The target is an OB domain-containing protein from Archaea.

Target sequence: MANKRARRRGILKSSVQRLQVKDLKPNRPINRLDLIVLRVYPRRLIYSETYTGPVAAACGRDETGLVGIILWNEQIDLIRIGDIIRFESGWCQMRDGELVVSTGLHGKLRIIDR

Starting antibody Fv, each chain numbered sequentially: VH: QVQLQESGAEVMKPGASVKISCKATGYVDSDYYMEWMKQRPGGGLEYIGEINLGSGSTYYNEKFKGKATFTADTSSNTAYMQLSSLTSEDSAVYYCARGFLALAYWGQGTTLTVSS VL: DIELTQSPATLSVTPGDSVSLSCRASQSVHEVLHWYQQKSHEPPRLLIKYAEFLASGIPSRFSGSGSGTDFTLSINSVETEDFGMYFCGQHYTNLITFGGGTKLEIK

Backbone model:
């Protein structure tokens, strides 16, 4: 897998820095985060200014904690409970008092172990 | 951080209908679910079903289909549960709850007494 | 429907004792098993999420373990504030189900 060469201000010399759940902060980008998928909730359709289509919530963990996951469109059918997944250039936000991660506008999501 | 406030206790006659509300305040994601539970005196918790506050999408425990009906007012982050054709078996405390990972936030409970 | 069976139904202890409460699922719920405490006249309070993770504000004397069908809630050195009902609940399926509860009471 090729990590997209990211020409980023100040951080670009450190092209892939793995975060852990304990390091996440709301309203911040995620360079790289690996999680085990614990649950995927039923999908629903949403209609927003930036996205129209199916969305599903999910829960994942690493060795340091639990985090919520937002899955978009085809990601929902790709991901299964037990998968180890990787977010690259993702986004962290706060929803209902919990931290959640997603690919955001430009991020990627891959299965790295099944 | 999220608070759930339910409507007050109700005393109803058999055959009537009642509508219980649950208002979410604080940092609330409207495009997510509110869960409803029933607890009879001295008993365990029964799941009734859920409604997404944003989309209005619902899921009902088959046991409560025809008994419970969910609606929502997205602009006020308020969920409603209507219980119809009340009987003494509907006397219970009713809870709303929510949470992205687990049910972290619970309403204070609405006591419903159905007496002849 | 996934049935959760809790045992024992009642557990009588003295403050300072350590206890374990059991929850068994009729089929695998993986790790999607949560524990709740309920005191008289109060709503349930989330204690443990996803079998082993403490919810916010829960003292470290509480811990959880298990996966699949067998789960345990442990309380090290029970305090007087811990007496009450304990429920397990699963959300692996859309139909949430709860165990019947274990009453923790003072001996």
């Amino acid at each position: 897998m090729a990590n997209k060469r990211a020409r980023r201000r100040g951080i670009l010399k450190s092209s892939v820095q793995r975060l852990q759940v304990k390091d996440l902060k709301p309203n911040r980008p995620i360079n790289r985060l690996d999680l085990i998928v614990l649950r995927v909730y039923p999908r629903r359709l949403i209609y927003s200014e930036t996205y129209t289509g199916p969305v599903a919530a999910a829960c994942g963990r690493d060795e340091t904690g639990l985090v919520g996951i937002i899955l978009w469109n085809e990601q929902i059918d790709l991901i299964r409970i037990g998968d180890i997944i990787r977010f690259e250039s993702g986004w962290c936000q706060m929803r209902d008092g919990e931290l959640v991660v997603s690919t955001g506008l430009h991020g990627k999501l891959r299965i790295i172990d099944r | 951080q999220v608070q759930l406030q339910e409507s007050g206790a109700e005393v109803m006659k058999p055959g009537a209908s009642v509508k219980i509300s649950c208002k979410a305040t604080g940092y609330v994601d409207s495009d997510y679910y509110m869960e409803w539970m029933k607890q009879r005196p001295g008993g365990g918790l029964e799941y009734i079903g859920e409604i997404n506050l944003g989309s209005g999408s619902t899921y009902y425990n088959e046991k409560f289909k025809g008994k419970a009906t969910f609606t929502a007012d997205t602009s006020s982050n308020t969920a409603y549960m209507q219980l119809s054709s009340l009987t003494s078996e509907d006397s219970a405390v009713y809870y709303c709850a929510r949470g992205f990972l687990a049910l972290a936030y619970w309403g204070q409970g609405t006591t419903l007494t159905v007496s002849s | 429907d996934i049935e959760l069976t809790q045992s024992p139904a009642t557990l009588s202890v003295t403050p300072g004792d350590s206890v374990s409460l059991s929850c068994r699922a009729s089929q695998s719920v993986h790790e999607v098993l949560h524990w709740y405490q309920q005191k008289s006249h109060e709503p349930p309070r989330l204690l443990i999420k996803y079998a082993e993770f403490l919810a916010s504000g829960i003292p470290s004397r509480f811990s959880g373990s298990g996966s699949g069908t067998d789960f345990t809630l442990s309380i090290n050195s029970v305090e007087t504030e811990d007496f009450g009902m304990y429920f397990c609940g699963q959300h692996y399926t859309n139909l949430i189900t709860f165990g019947g509860g274990t009453k923790l009471e003072i001996k």

None of these antibodies has been made or assayed, so all structures and binding effects are predictions.

## Mutant 1: L:31

E to L at position L:31, in CDR-L1, is predicted to be deleterious. The glutamate only grazes target L38 (target residues are unprefixed; H: and L: mark the heavy and light chains). Leucine brushes L38 and R61 without settling against either, while H:Y33 loses contact with R44. The starting design remains the current lead.

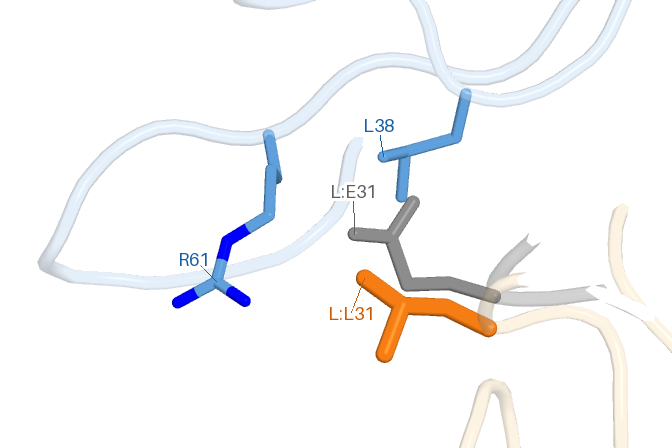
E to L at L:31 near L38 and R61, with the old side chain gray, the new one orange and target residues blue. These views use one predicted model apiece and draw its polar contacts as dashes; the text counts only contacts that most of the models share.

## Mutant 2: H:29, L:50, L:52 and L:53

Together, D to F at position H:29, Y to F at L:50, E to Y at L:52 and F to L at L:53 score far below the current lead. The model finds no reliable binding mode. These CDR-H1 and CDR-L2 mutations remove the salt bridges from H:D29 to R95 and L:E52 to R61, the hydroxyl of L:Y50, which hydrogen-bonds to Y41, and the ring lying against R61, G65 and L66. No single loss can take the blame.

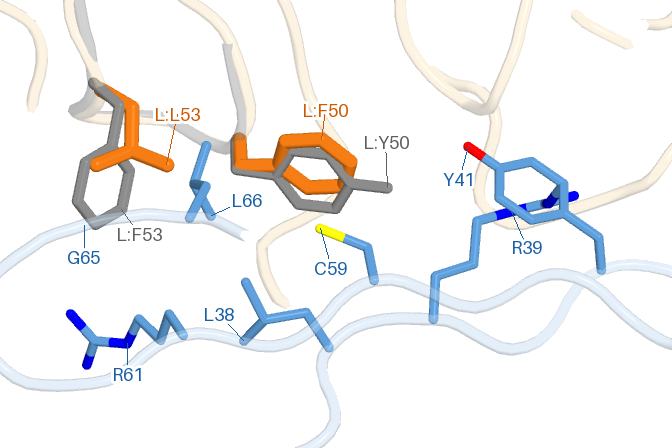
Y to F at L:50 and F to L at L:53, overlaid on the earlier pose near Y41, R61 and L66.

## Mutant 3: H:100

With F to S at position H:100, in CDR-H3, the antibody is far less likely to bind, by the model. The phenylalanine rests against A57, G68, I70, E98 and V100, a largely nonpolar patch of the target's strands. Serine is presumably too small and polar to cover it, and the mutant cannot be placed with confidence.

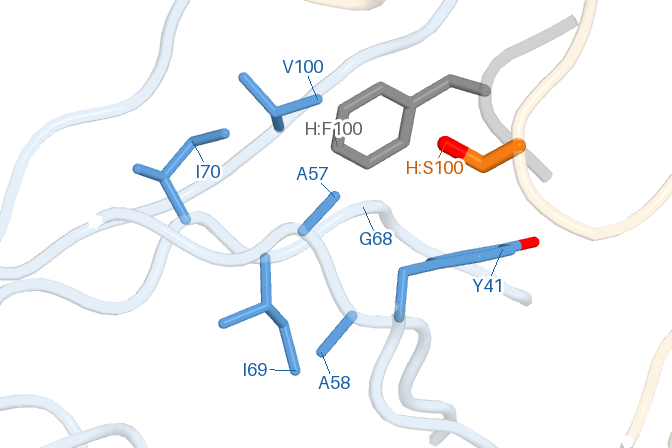
F to S at H:100, overlaid on the earlier pose near A57, G68, I70 and V100.

## Mutant 4: L:52

E to I at position L:52, in CDR-L2, is predicted to be neutral. The salt bridge to R61 disappears, and isoleucine finds no lasting partner. Elsewhere, H:D31 replaces H:Y33 against R44, H:Y32 hydrogen-bonds to Y41 and H:L101 reaches L66. Either the bridge contributes little or these shifts compensate. The mutation is not kept.

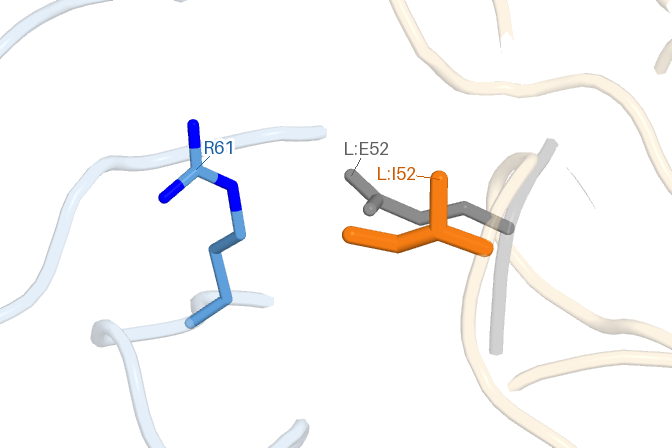
E to I at L:52, beside R61.

## Mutant 5: H:27

Changing Y to V at position H:27, in CDR-H1, is expected to enhance affinity. The tyrosine leans on M94 and hydrogen-bonds to its backbone, whereas valine makes no persistent contact. H:V2 and the H:D29 backbone also let go of D96, while H:L101 gains L66. The contacts do not readily explain the gain, though a smaller residue may let the Fv seat better. This becomes the current lead.

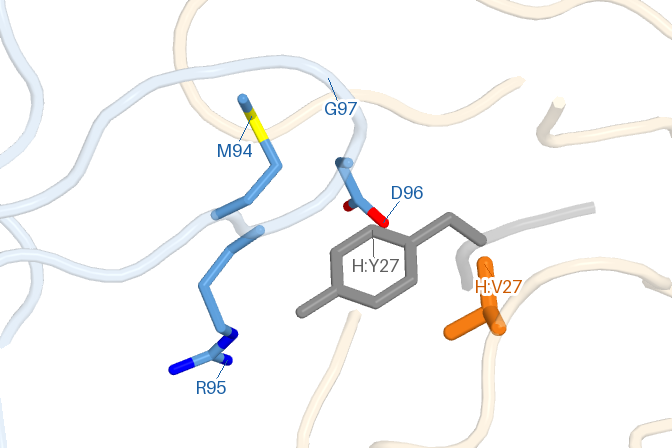
Y to V at H:27, near M94, R95 and D96.

## Mutant 6: H:98

R to Q at position H:98, at the base of CDR-H3, is predicted to destabilize the complex severely. The arginine forms a salt bridge with D96, in a target loop. Glutamine is shorter and uncharged, and no convincing arrangement emerges with it, which suggests that this ion pair anchors the antibody.

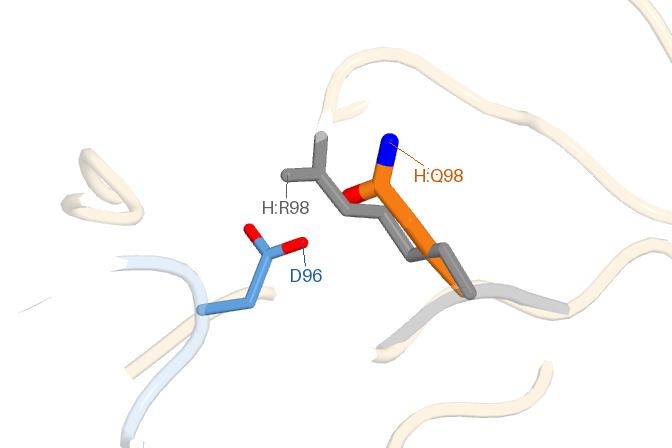
R to Q at H:98, overlaid on the earlier pose beside D96.

## Mutant 7: H:105

Y to N at position H:105, at the other end of CDR-H3, scores below the current lead. The tyrosine lies against D96 and hydrogen-bonds to its backbone; asparagine seems too short to do either. H:D31 also loses a backbone hydrogen bond to R95. H:L101 trades L66 for V67 and L:Y92 touches I81, apparently without making up the difference.

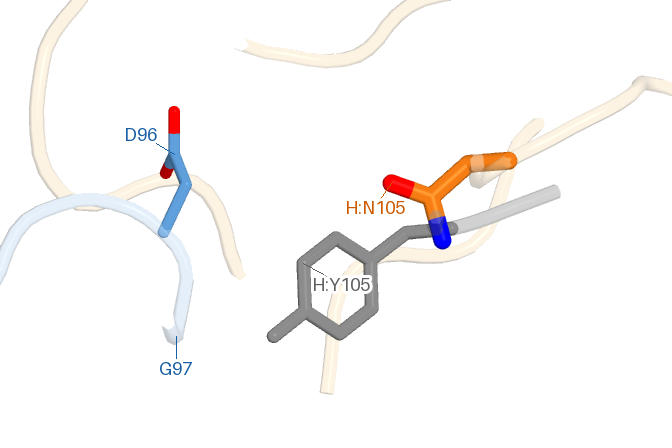
Y to N at H:105, near D96 and G97.

## Mutant 8: H:105

Y to R at position H:105 is expected to reduce affinity sharply. Arginine could in principle pair with D96, but the model no longer settles on a complex. Since H:R98 already serves that carboxylate, another positive charge may be unwelcome. Taken with the asparagine result, this suggests that the aromatic ring matters.

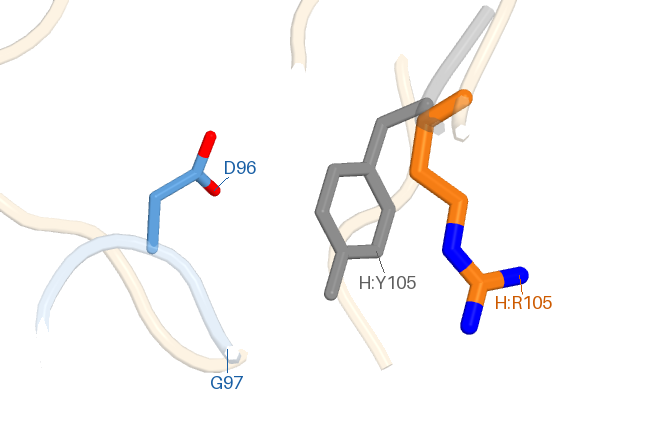
Y to R at H:105, near D96 and G97.

## Mutant 9: L:53

F to W at position L:53, in CDR-L2, is predicted to be beneficial. Phenylalanine contacts R61, G65 and L66; tryptophan keeps G65 and L66 and exchanges R61 for T64. Its broader ring may suit the exposed backbone around the glycine. L:N94 gains a hydrogen bond to R39, and the L:E52 bridge to R61 goes, again looking dispensable. The mutant takes over as the current lead.

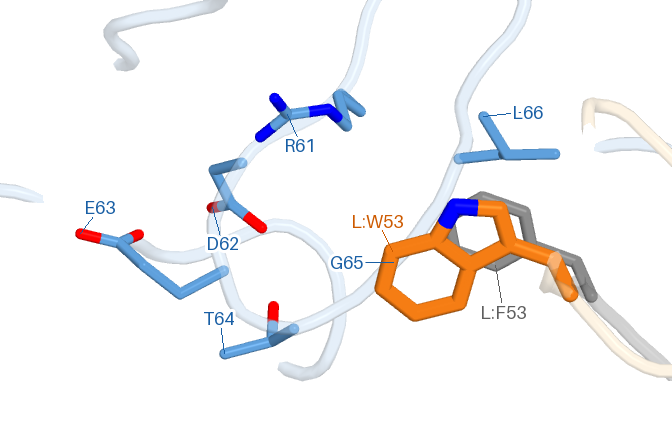
F to W at L:53, along the stretch from R61 to L66.

## Mutant 10: H:52

N to L at position H:52, in CDR-H2, scores level with the current lead. Asparagine hardly reaches R44, while leucine makes real contact with it. Backbone hydrogen bonds appear from H:D29 to D96 and H:D31 to R44, but H:Y105 loses its packing against D96. The changes seem to cancel, and the mutation is set aside.

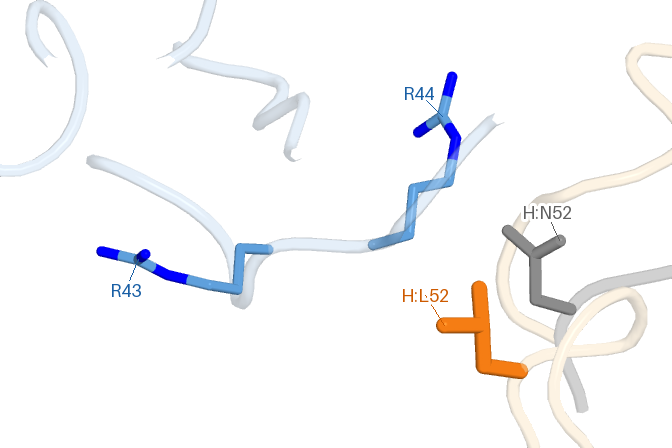
N to L at H:52, near R43 and R44.

## Mutant 11: L:49

After K to N at position L:49, in the framework just before CDR-L2, the antibody is much less likely to bind, by the model. Both residues touch L66, but only lysine forms a salt bridge with E98. H:Y105 also loses packing against D96. A new H:L101 backbone hydrogen bond to E98 and an H:V2 contact with D96 seem poor substitutes for the charge pair.

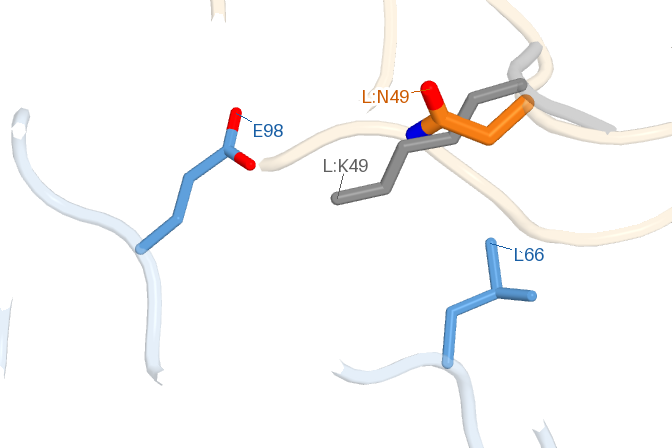
K to N at L:49, beside L66 and E98.

## Mutant 12: L:50

Y to L at position L:50, in CDR-L2, is predicted to be strongly deleterious. The tyrosine spans L38, R39, C59 and L66 and hydrogen-bonds to Y41. Leucine retains only C59 and L66, although L:K49 packs more closely with E98. Hydrophobicity alone appears insufficient without the ring's reach and its hydroxyl.

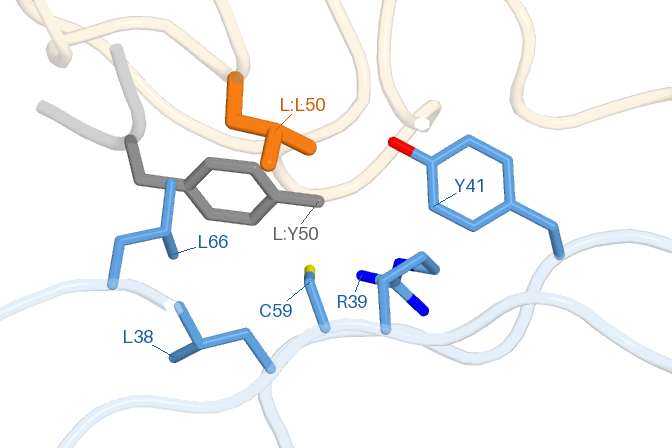
Y to L at L:50, among L38, R39, Y41, C59 and L66.

## Mutant 13: L:31

E to L at position L:31, now made in the current lead, is again expected to reduce affinity. This time leucine sits properly against L38, which glutamate only skims, so the contacts do not account for the loss. Perhaps a negative charge is useful near this arginine-rich surface.

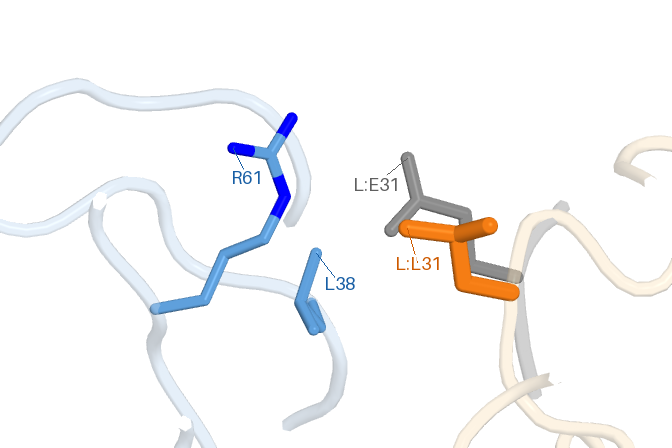
E to L at L:31, near L38 and R61.

## Mutant 14: L:32

V to L at position L:32, in CDR-L1, is predicted to destabilize the complex greatly. Valine fits against R39, whereas the leucine mutant has no dependable placement on the target. The chemistry is nearly unchanged, so shape is the likely problem: the longer side chain may crowd R39 or neighboring antibody residues.

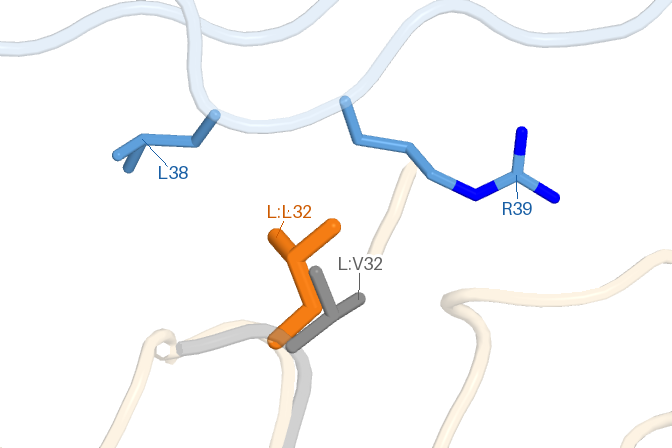
V to L at L:32, overlaid on the earlier pose near L38 and R39.

## Mutant 15: L:92

Y to W at position L:92, in CDR-L3, scores above the current lead and replaces it. The backbone hydrogen bond to R39 survives, and the indole adds packing against R39 and I81, plausibly because it offers a wider face. H:F100 picks up I70 and H:L101 picks up G68, while the hydrogen bonds from H:Y105 to D96 and L:N94 to R39 are lost.

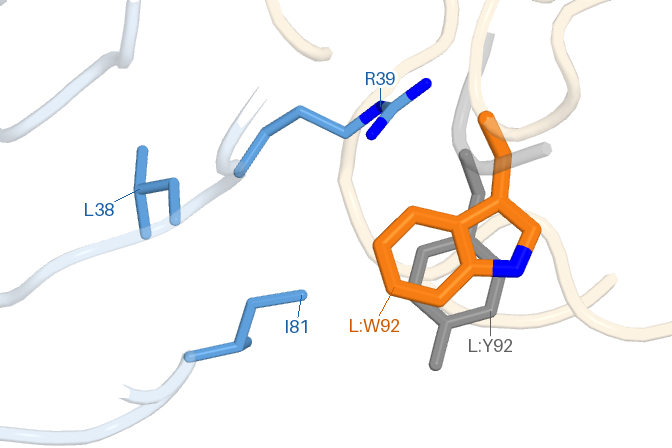
Y to W at L:92, near L38, R39 and I81.

## Mutant 16: H:33, H:52, L:53 and L:94

Combining Y to I at position H:33, N to L at H:52, W to Y at L:53 and N to D at L:94 is predicted to be beneficial, and all are kept. H:I33 preserves the contact with R44 and H:L52 joins it, while H:D31 gives up its packing and salt bridge there. L:Y53 holds G65 and L66 but releases R61 and T64. L:D94, in CDR-L3, stays against P42 and adds a salt bridge to R39.

Elsewhere, H:F100 reaches I69 and L:K49 packs against E98. The new charge pair is an attractive explanation, but the credit cannot be divided; only the H:52 mutation was tried alone, and it was predicted to be neutral in an earlier lead.

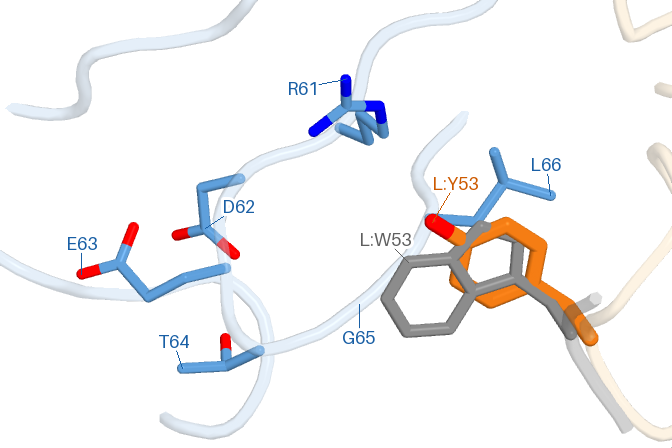
W to Y at L:53, along the stretch from R61 to L66.

## What the predictions favor

Mutant 16 is the best design overall, scoring far above the start with a confidently modelled interface. It carries H:V27, H:I33, H:L52, L:Y53, L:W92 and L:D94.

Final sequence: VH: QVQLQESGAEVMKPGASVKISCKATGVVDSDYIMEWMKQRPGGGLEYIGEILLGSGSTYYNEKFKGKATFTADTSSNTAYMQLSSLTSEDSAVYYCARGFLALAYWGQGTTLTVSS VL: DIELTQSPATLSVTPGDSVSLSCRASQSVHEVLHWYQQKSHEPPRLLIKYAEYLASGIPSRFSGSGSGTDFTLSINSVETEDFGMYFCGQHWTDLITFGGGTKLEIK

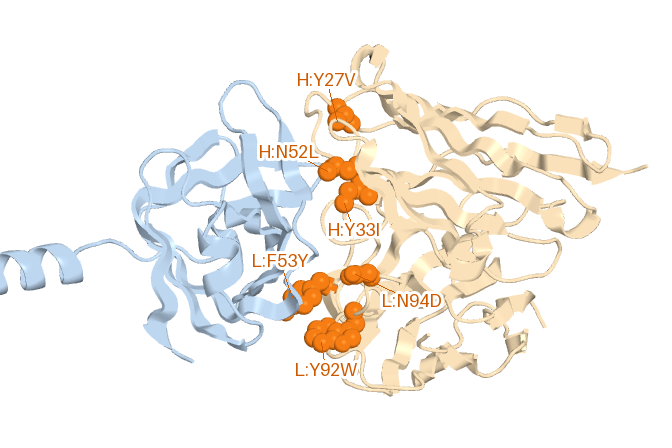
The final complex, with the target pale blue, the antibody pale orange and side chains that differ from the start as orange spheres.

The predictions favor aromatic side chains against the target's strands: phenylalanine at H:100 over A57, G68, I70 and V100, and tyrosine at L:50 reaching from L66 to Y41. H:L101 accompanies them throughout, though it was never varied. Around this core, the target appears to want positive charges at H:98 for D96 and L:49 for E98, with tyrosine at H:105 beside D96.

Near R39, the model prefers a compact valine at L:32, tryptophan at L:92 and possibly aspartate at L:94. Tryptophan or tyrosine at L:53 covers G65 and L66, and aliphatic residues at H:33 and H:52 are at least compatible with R44. Tyrosine at H:27 and the salt bridge to R61 look expendable.

The changes to avoid, by these predictions, are shrinking the core aromatics, neutralizing H:98 or L:49, putting asparagine or arginine at H:105, and introducing leucine at L:31 or L:32.